The target is an HPr domain-containing protein from Hungatella hathewayi.

Target sequence: MMEREVICGLPAGIHARTAVELYCLAKKYSGTMTLEHEGVCSNLLSMLDIMRLNVACGDKVRLAIQSPEETMAMEAIVNYIQGGQL

Starting nanobody, numbered sequentially along the chain: QVQLVESGGGLVQPGGSLRLSCAASGSVSTEVSMGWYRQAPGEQRESVASMDVLGFIKYADSVKGRFTISRDNAKNTVALQMNSLKPEDTAVYYCHALYLESLKIRDYWGQGTQVTVSS

Structure prediction before any mutation:
């Protein structure tokens, strides 16, 4: 299991299109993937959970991944949340 | 409200090719994925190919190497290039799409287009 704190670098934050992209990215990997913001914990395989996070650009979030692929998943998801291009 | 319009079906000889197209219209929202299912008489509907918003593609094993899914333009479209067609590919082909609407993912289906591969 890997955990990291990440500063959101997405100009529009995490909602609508960026939430869909995060969801689709997470679905590539097996296991448990959660994102936490201000006490609200979200399953990255649940679109509703992601949309309820209300993450804005500059917000700190905590990403936790338990997966056989956790190193690759962490790298990809952290890069995306920080504003990386997919 | 999303409506899916398919085109490109028809009758073709074995070994031939067809290209299916699908466009979403109406009050489209954020696309999650688009793709194709098919249903032959007496069989269950099965996934053929799909592409999500990030460009990740999945194919049924039975069509890998022969079918190619792609986007026709920059918005809410998907195409299926079907090469080396076999009689076993005979089916009604349905466009399928997932969209984010408000706080939930909604699925949509086209009316279907008949593909017939006649020996």
């Amino acid at each position: 299991m890997m955990e990291r704190e990440v500063i959101c670098g997405l100009p529009a934050g995490i909602h609508a299109r960026t939430a869909v992209e995060l969801y689709c990215l997470a679905k590539k990997y097996s296991g448990t993937m959660t994102l936490e913001h201000e006490g609200v914990c979200s399953n990255l395989l649940s679109m509703l959970d992601i949309m309820r996070l209300n993450v804005a650009c500059g917000d700190k979030v905590r990403l936790a991944i338990q997966s056989p692929e956790e190193t690759m998943a962490m790298e990809a998801i952290v890069n995306y949340i920080q504003g990386g291009q997919l | 409200q999303v409506q899916l319009v398919e085109s490109g079906g028809g009758l073709v000889q074995p070994g031939g090719s067809l290209r299916l197209s699908c466009a979403a219209s109406g009050s489209v929202s954020t696309e999650v994925s688009m793709g194709w299912y098919r249903q032959a008489p007496g069989e269950q509907r099965e996934s053929v190919a799909s592409m999500d918003v990030l460009g990740f593609i999945k194919y049924a094993d039975s069509v890998k190497g022969r079918f190619t899914i792609s986007r026709d333009n920059a918005k809410n479209t998907v195409a299926l290039q079907m090469n080396s067609l076999k009689p076993e590919d005979t089916a009604v082909y349905y466009c399928h799409a997932l969209y984010l609407e408000s706080l939930k993912i909604r699925d949509y289906w086209g009316q279907g287009t008949q593909v017939t591969v006649s020996s």

All structures and effects on binding described here are computed predictions, and none has been measured.

The first mutant of the nanobody, p.Leu54Ile in CDR2 with p.Leu103Ile in CDR3, ranks better than the starting design and becomes the baseline. Both substitutions move a side-chain branch closer to the backbone. Ile54 keeps the leucine's contacts with target Glu21, Cys24, Leu25 and Leu86, while Ile103 retains target Leu48 and loses Met51. These contacts do not explain the gain.

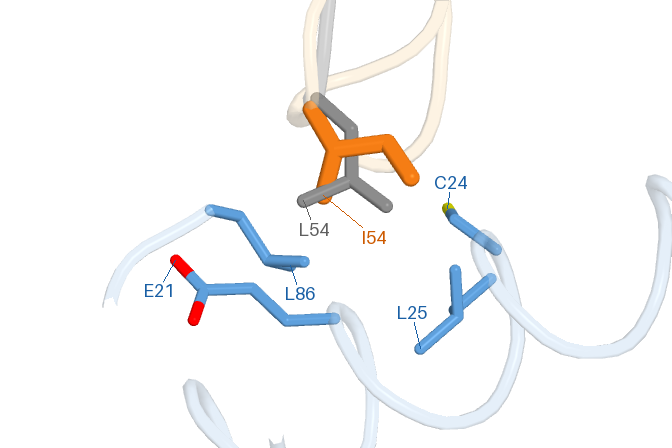
The p.Leu54Ile substitution, with the old side chain in gray, the new one in orange, and target Glu21, Cys24, Leu25 and Leu86 in blue. Throughout, dashed lines are the polar contacts of just the one model drawn; the description keeps to bonds found in a majority of the models.

Combining p.Ile54Phe with the CDR3 substitutions p.Leu100Val and p.Ile103Ala is predicted to diminish binding greatly. The mutant cannot be placed reliably on the target. A ring may crowd the site that Ile54 fills, while the shorter side chains may weaken the packing of Leu100 on target Ala16, Val20 and Met47 and of Ile103 on target Leu48.

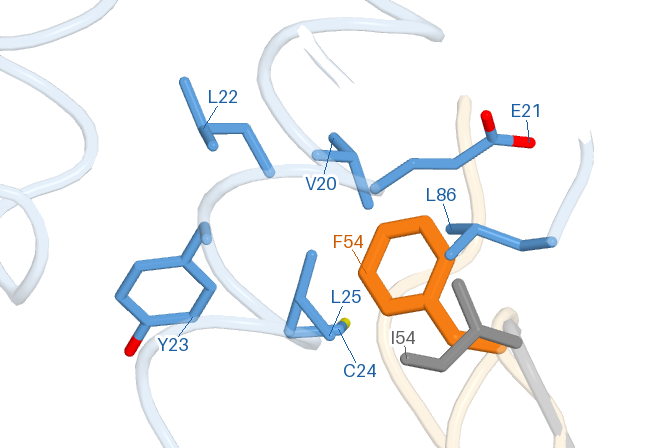
The p.Ile54Phe substitution on the baseline pose, beside target Glu21, Cys24, Leu25 and Leu86.

The pairing of p.Val32Met in CDR1 with p.Ile105Glu in CDR3 is far inferior by the score. In the baseline, Val32 rests on target Val20 and Tyr23, and Ile105 on target Tyr23 and Met47. No dependable complex emerges, possibly because glutamate is costly to bury against these largely nonpolar residues, although the longer methionine may also interfere.

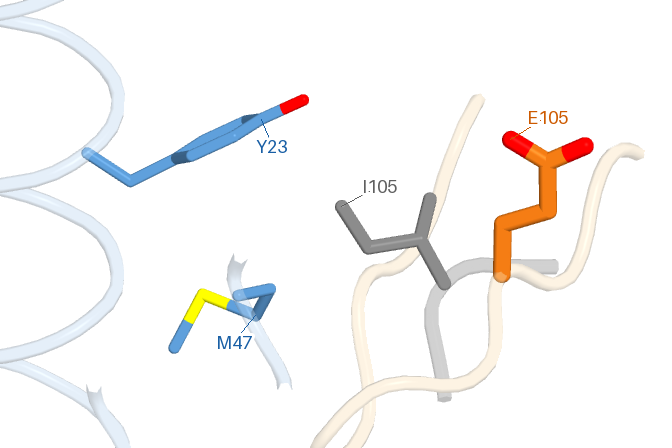
The p.Ile105Glu substitution on the baseline pose, with target Tyr23 and Met47.

In CDR2, p.Asp52Arg with p.Phe56Trp is computed to be highly unfavorable. Asp52 lies against target Cys24 in the baseline, and Phe56 against target Lys28. The mutant's placement is uncertain, but both replacements add bulk, and arginine could bring a positive charge near that lysine.

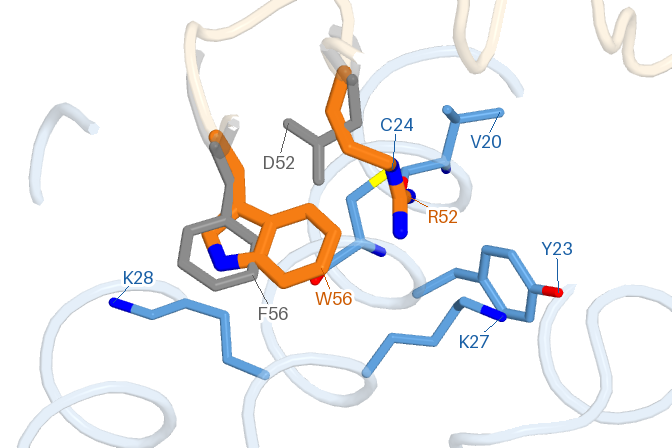
The p.Asp52Arg and p.Phe56Trp substitutions on the baseline pose, near target Cys24, Lys27 and Lys28.

On its own, p.Val53Tyr in CDR2 ranks far worse. Val53 only grazes target Val20, Glu21 and Cys24, and with tyrosine there is no convincing binding orientation. The valine probably sits too close to the target helix to leave room for an aromatic ring, so light contact need not mean spare space.

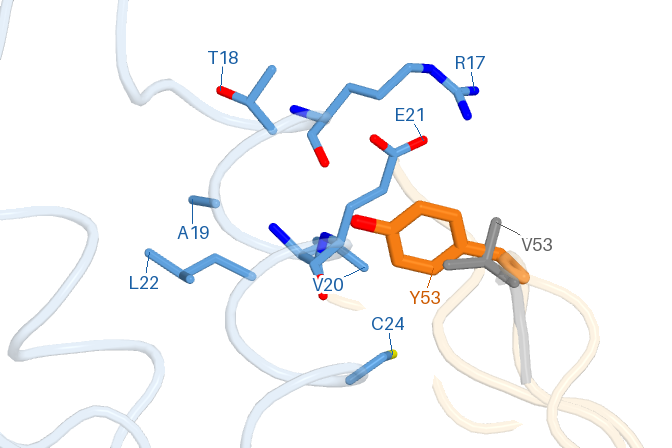
The p.Val53Tyr substitution on the baseline pose, facing target Arg17, Val20, Glu21 and Cys24.

A mutant carrying p.Asp52Gly and p.Leu100Phe is predicted to diminish binding sharply. Its complex is not modelled with confidence. Glycine removes the side chain that meets target Cys24 and may loosen CDR2, while phenylalanine may be too large for the leucine's place among target Ala16, Val20 and Met47.

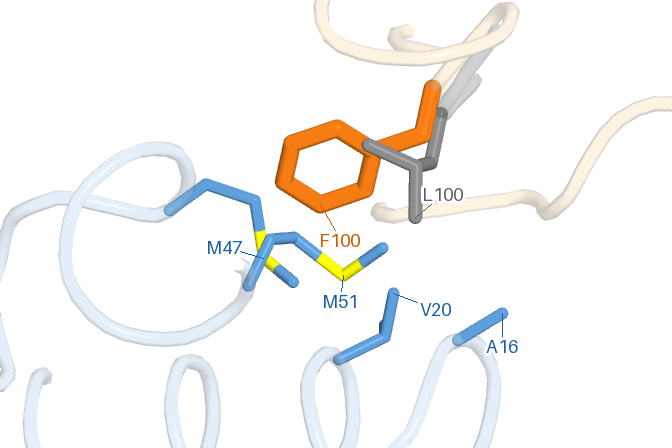
The p.Leu100Phe substitution on the baseline pose, among target Ala16, Val20, Met47 and Met51.

Tested alone, p.Leu100Val is inferior by the score. The valine still meets target Val20 and Met47 and exchanges Ala16 for Met51, while binder Ile105 loses its contact with target Tyr23. Shortening one side chain thus appears to alter packing elsewhere in CDR3.

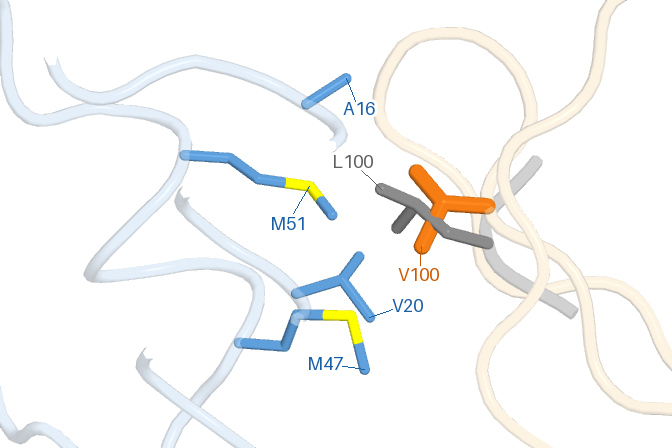
The p.Leu100Val substitution with target Ala16, Val20, Met47 and Met51.

When p.Leu100Val is joined by p.Thr30Leu in CDR1 and p.Phe56Thr, the combination is predicted to boost binding, and all three enter the baseline. Thr30 contacts target Val20, whereas the longer, nonpolar Leu30 also reaches Ala16. Thr56 merely brushes target Lys28, and Val100 keeps target Met47 but not the leucine's Ala16 and Val20. Since the valine is unfavorable alone, the gain presumably depends on one or both of its companions. Leu30 may cover the surface that position 100 vacates.

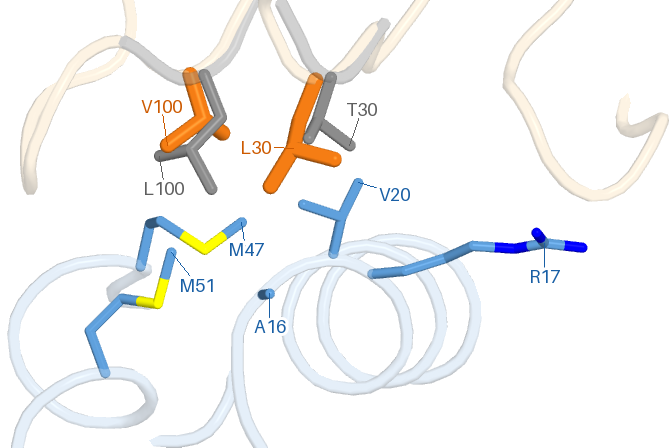
The p.Leu100Val and p.Thr30Leu substitutions with target Ala16, Arg17, Val20, Met47 and Met51.

Against this baseline, p.Leu30Ile with p.Ile54Thr ranks far worse. Ile30 adds target Arg17 to Ala16 and Val20, but the smaller, polar Thr54 holds only target Cys24 and Leu86, giving up Glu21 and Leu25. Binder Val32 and Val53 gain contacts, while Ile103 loses target Leu48 and Ile105 loses target Tyr23. Thinner hydrophobic packing is a plausible cause.

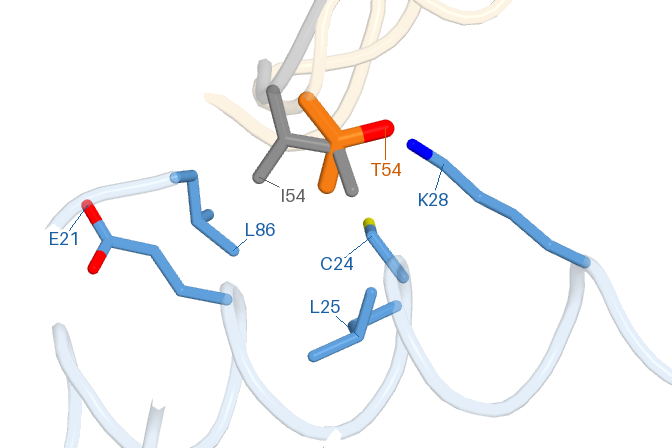
The p.Ile54Thr substitution beside target Glu21, Cys24, Leu25 and Leu86.

Together, p.Leu30Ile, p.Ile54Leu and p.Tyr99Phe in CDR3 are computed to be strongly unfavorable. Ile30 again adds target Arg17, Leu54 keeps the partners of Ile54, and neither aromatic residue at position 99 steadily touches the target. The contacts offer no clear explanation. Ile30 is shared with the preceding mutant, which makes it suspect without isolating its effect.

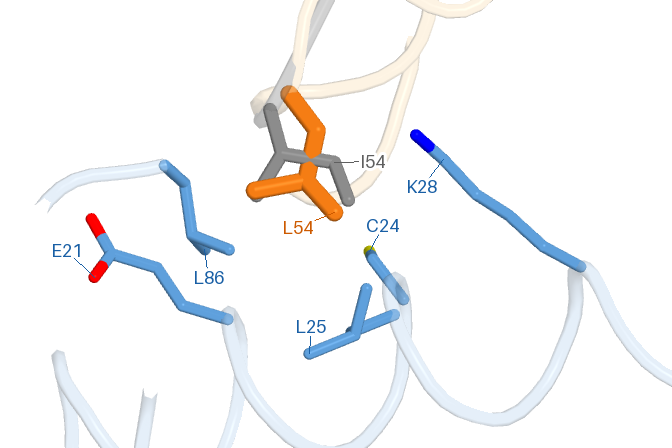
The p.Ile54Leu substitution beside target Glu21, Cys24, Leu25 and Leu86.

Within CDR3, p.Val100Asp with p.Ser102Gly is far inferior by the score. Val100 sits against target Met47 in the baseline and Ser102 skims target Met51, but the mutant finds no well-defined orientation. Aspartate would have to shed water to lie against methionine, with no opposite charge in return, and glycine may make the loop more mobile.

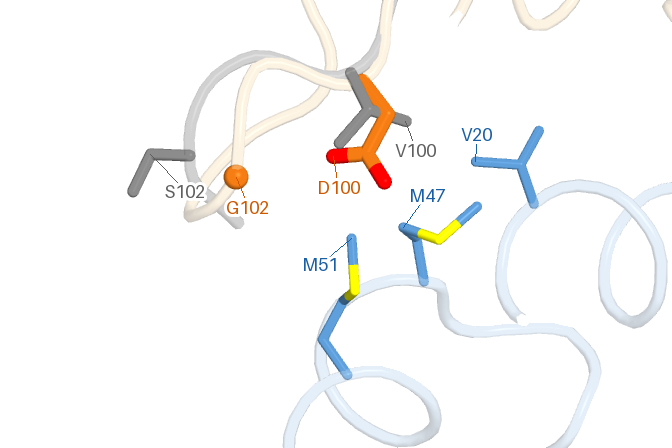
The p.Val100Asp and p.Ser102Gly substitutions on the baseline pose, near target Val20, Met47 and Met51.

Introducing p.Ser29Arg in CDR1 and p.Leu98Glu in CDR3 is computed to be favorable, and both are carried forward. Neither position has a persistent contact with the target before or after, so direct packing cannot account for the result. An effect on loop conformation or longer-range electrostatics is possible.

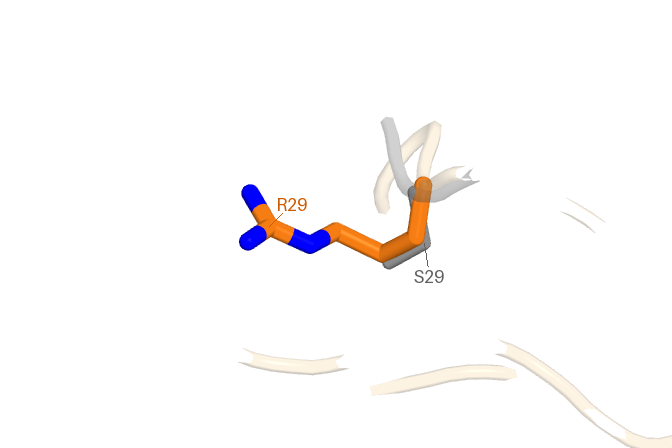
The p.Ser29Arg substitution, with no target residue close enough to be drawn.

The mutant with p.Val53Leu and p.Val100Glu ranks far worse than the new baseline. Leu53 presses on target Arg17, Val20 and Glu21, along a helix that valine touches only lightly. Glu100 meets target Val20 but abandons Met47 and Met51, both of which Val100 contacts in this baseline. Charge again seems ill suited to the methionines, though crowding at position 53 may contribute.

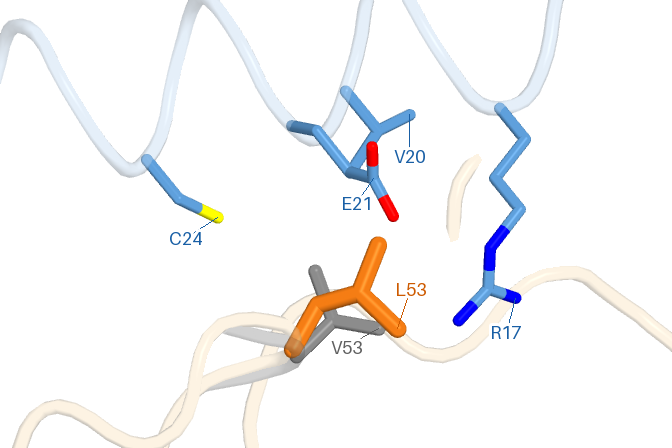
The p.Val53Leu substitution facing target Arg17, Val20, Glu21 and Cys24.

Binding is predicted to diminish greatly with p.Ile54Lys and p.Thr56Asp. No trustworthy arrangement of the complex is obtained. Aspartate could in principle pair with target Lys28, which Thr56 brushes, but any such benefit is probably outweighed by placing a charged lysine where Ile54 meets target Cys24, Leu25 and Leu86, even with Glu21 nearby.

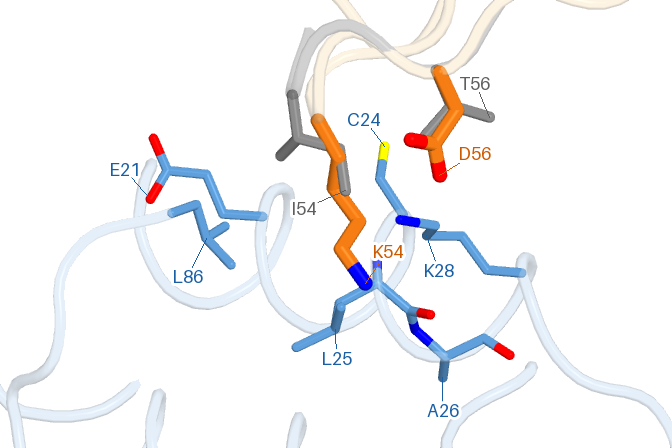
The p.Ile54Lys and p.Thr56Asp substitutions on the baseline pose, with target Glu21, Cys24, Leu25, Lys28 and Leu86.

By the score, p.Ile54Tyr with p.Ile103Asp is far inferior. Tyr54 keeps target Cys24, Leu25 and Leu86 but trades Glu21 for Lys28, and binder Leu30 loses a baseline contact with target Arg17. Asp103 touches target Met51 as well as Leu48, yet a carboxylate is probably a poor partner for either. Wider contact may count for little when the chemistry is mismatched.

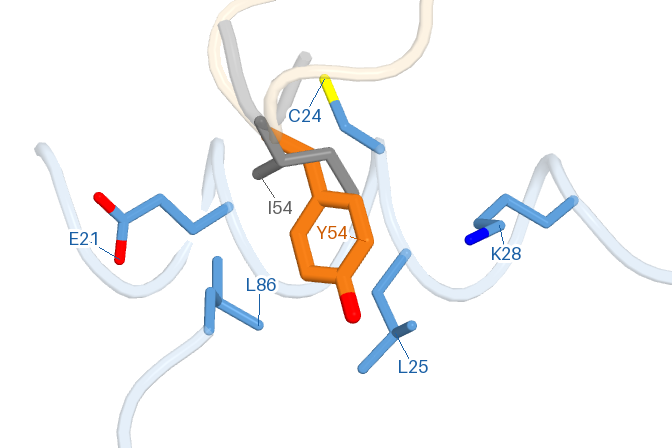
The p.Ile54Tyr substitution among target Glu21, Cys24, Leu25, Lys28 and Leu86.

The combination of p.Ile54Trp and p.Ile105Ser is computed to be very unfavorable. Its position on the target is unresolved. Tryptophan may overfill the space Ile54 occupies by target Cys24, Leu25 and Leu86, and the small, polar serine is unlikely to replace the packing of Ile105 against target Tyr23 and Met47.

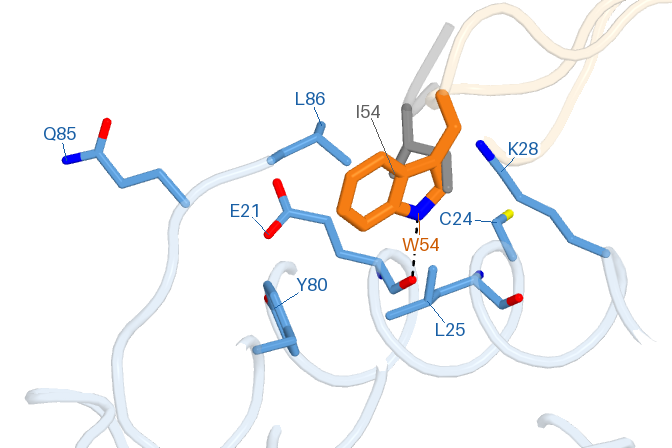
The p.Ile54Trp substitution on the baseline pose, near target Cys24, Leu25, Tyr80, Gln85 and Leu86.

The single substitution p.Ile103Met is predicted to boost binding and is retained. Where isoleucine contacts only target Leu48, methionine also reaches Met51 and Arg52. Its long, flexible, uncharged side chain seems able to follow the helix surface further than a branched one.

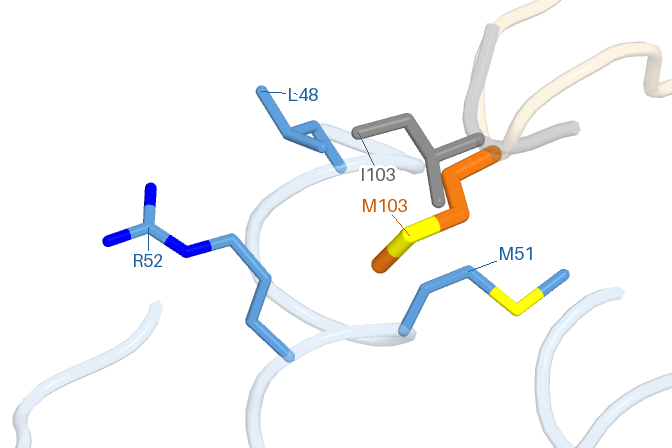
The p.Ile103Met substitution with target Leu48, Met51 and Arg52.

This last mutant is the best design overall, ranking far better than the starting nanobody and having a confidently predicted interface. It carries p.Ser29Arg, p.Thr30Leu, p.Leu54Ile, p.Phe56Thr, p.Leu98Glu, p.Leu100Val and p.Leu103Met.

Final sequence: QVQLVESGGGLVQPGGSLRLSCAASGSVRLEVSMGWYRQAPGEQRESVASMDVIGTIKYADSVKGRFTISRDNAKNTVALQMNSLKPEDTAVYYCHAEYVESMKIRDYWGQGTQVTVSS

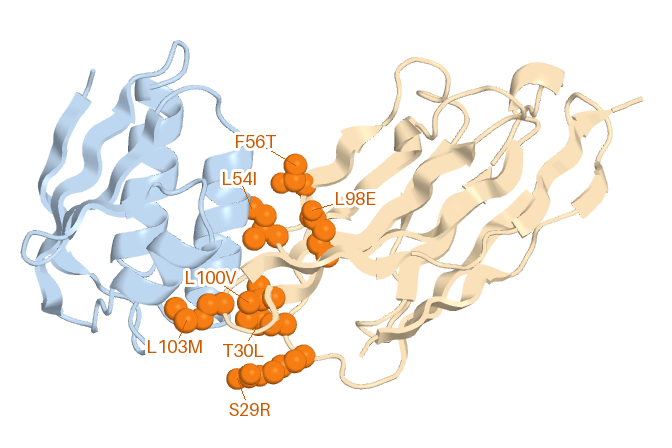
The final complex, with the target in pale blue, the binder in pale orange, and side chains that differ from the start as orange spheres.

The predictions favor a binder that lays medium-sized nonpolar side chains across two helical stretches of the target. In CDR1, Leu30 covers target Ala16, Arg17 and Val20, and Val32 covers target Val20 and Tyr23. In CDR2, Ile54 fits among target Glu21, Cys24, Leu25 and Leu86, with Asp52 against that cysteine and a small valine at position 53. In CDR3, Val100 and Ile105 share target Met47, Ile105 also meets target Tyr23, and Met103 extends over target Leu48, Met51 and Arg52. The preference for Met103 over isoleucine is shown in isolation, whereas Val100 is accepted only in company with Leu30 and Thr56.

The predictions disfavor aromatic bulk at binder positions 53, 54 and 100, and charged or polar replacements at 54, 100, 103 and 105. Mutants that replace Asp52 or introduce Ile30 also fare poorly. Apart from tyrosine at 53, these warnings rest on combined substitutions, so the blame for each is uncertain. The only new charges to appear in a favored mutant are at positions 29 and 98, away from the packed surface.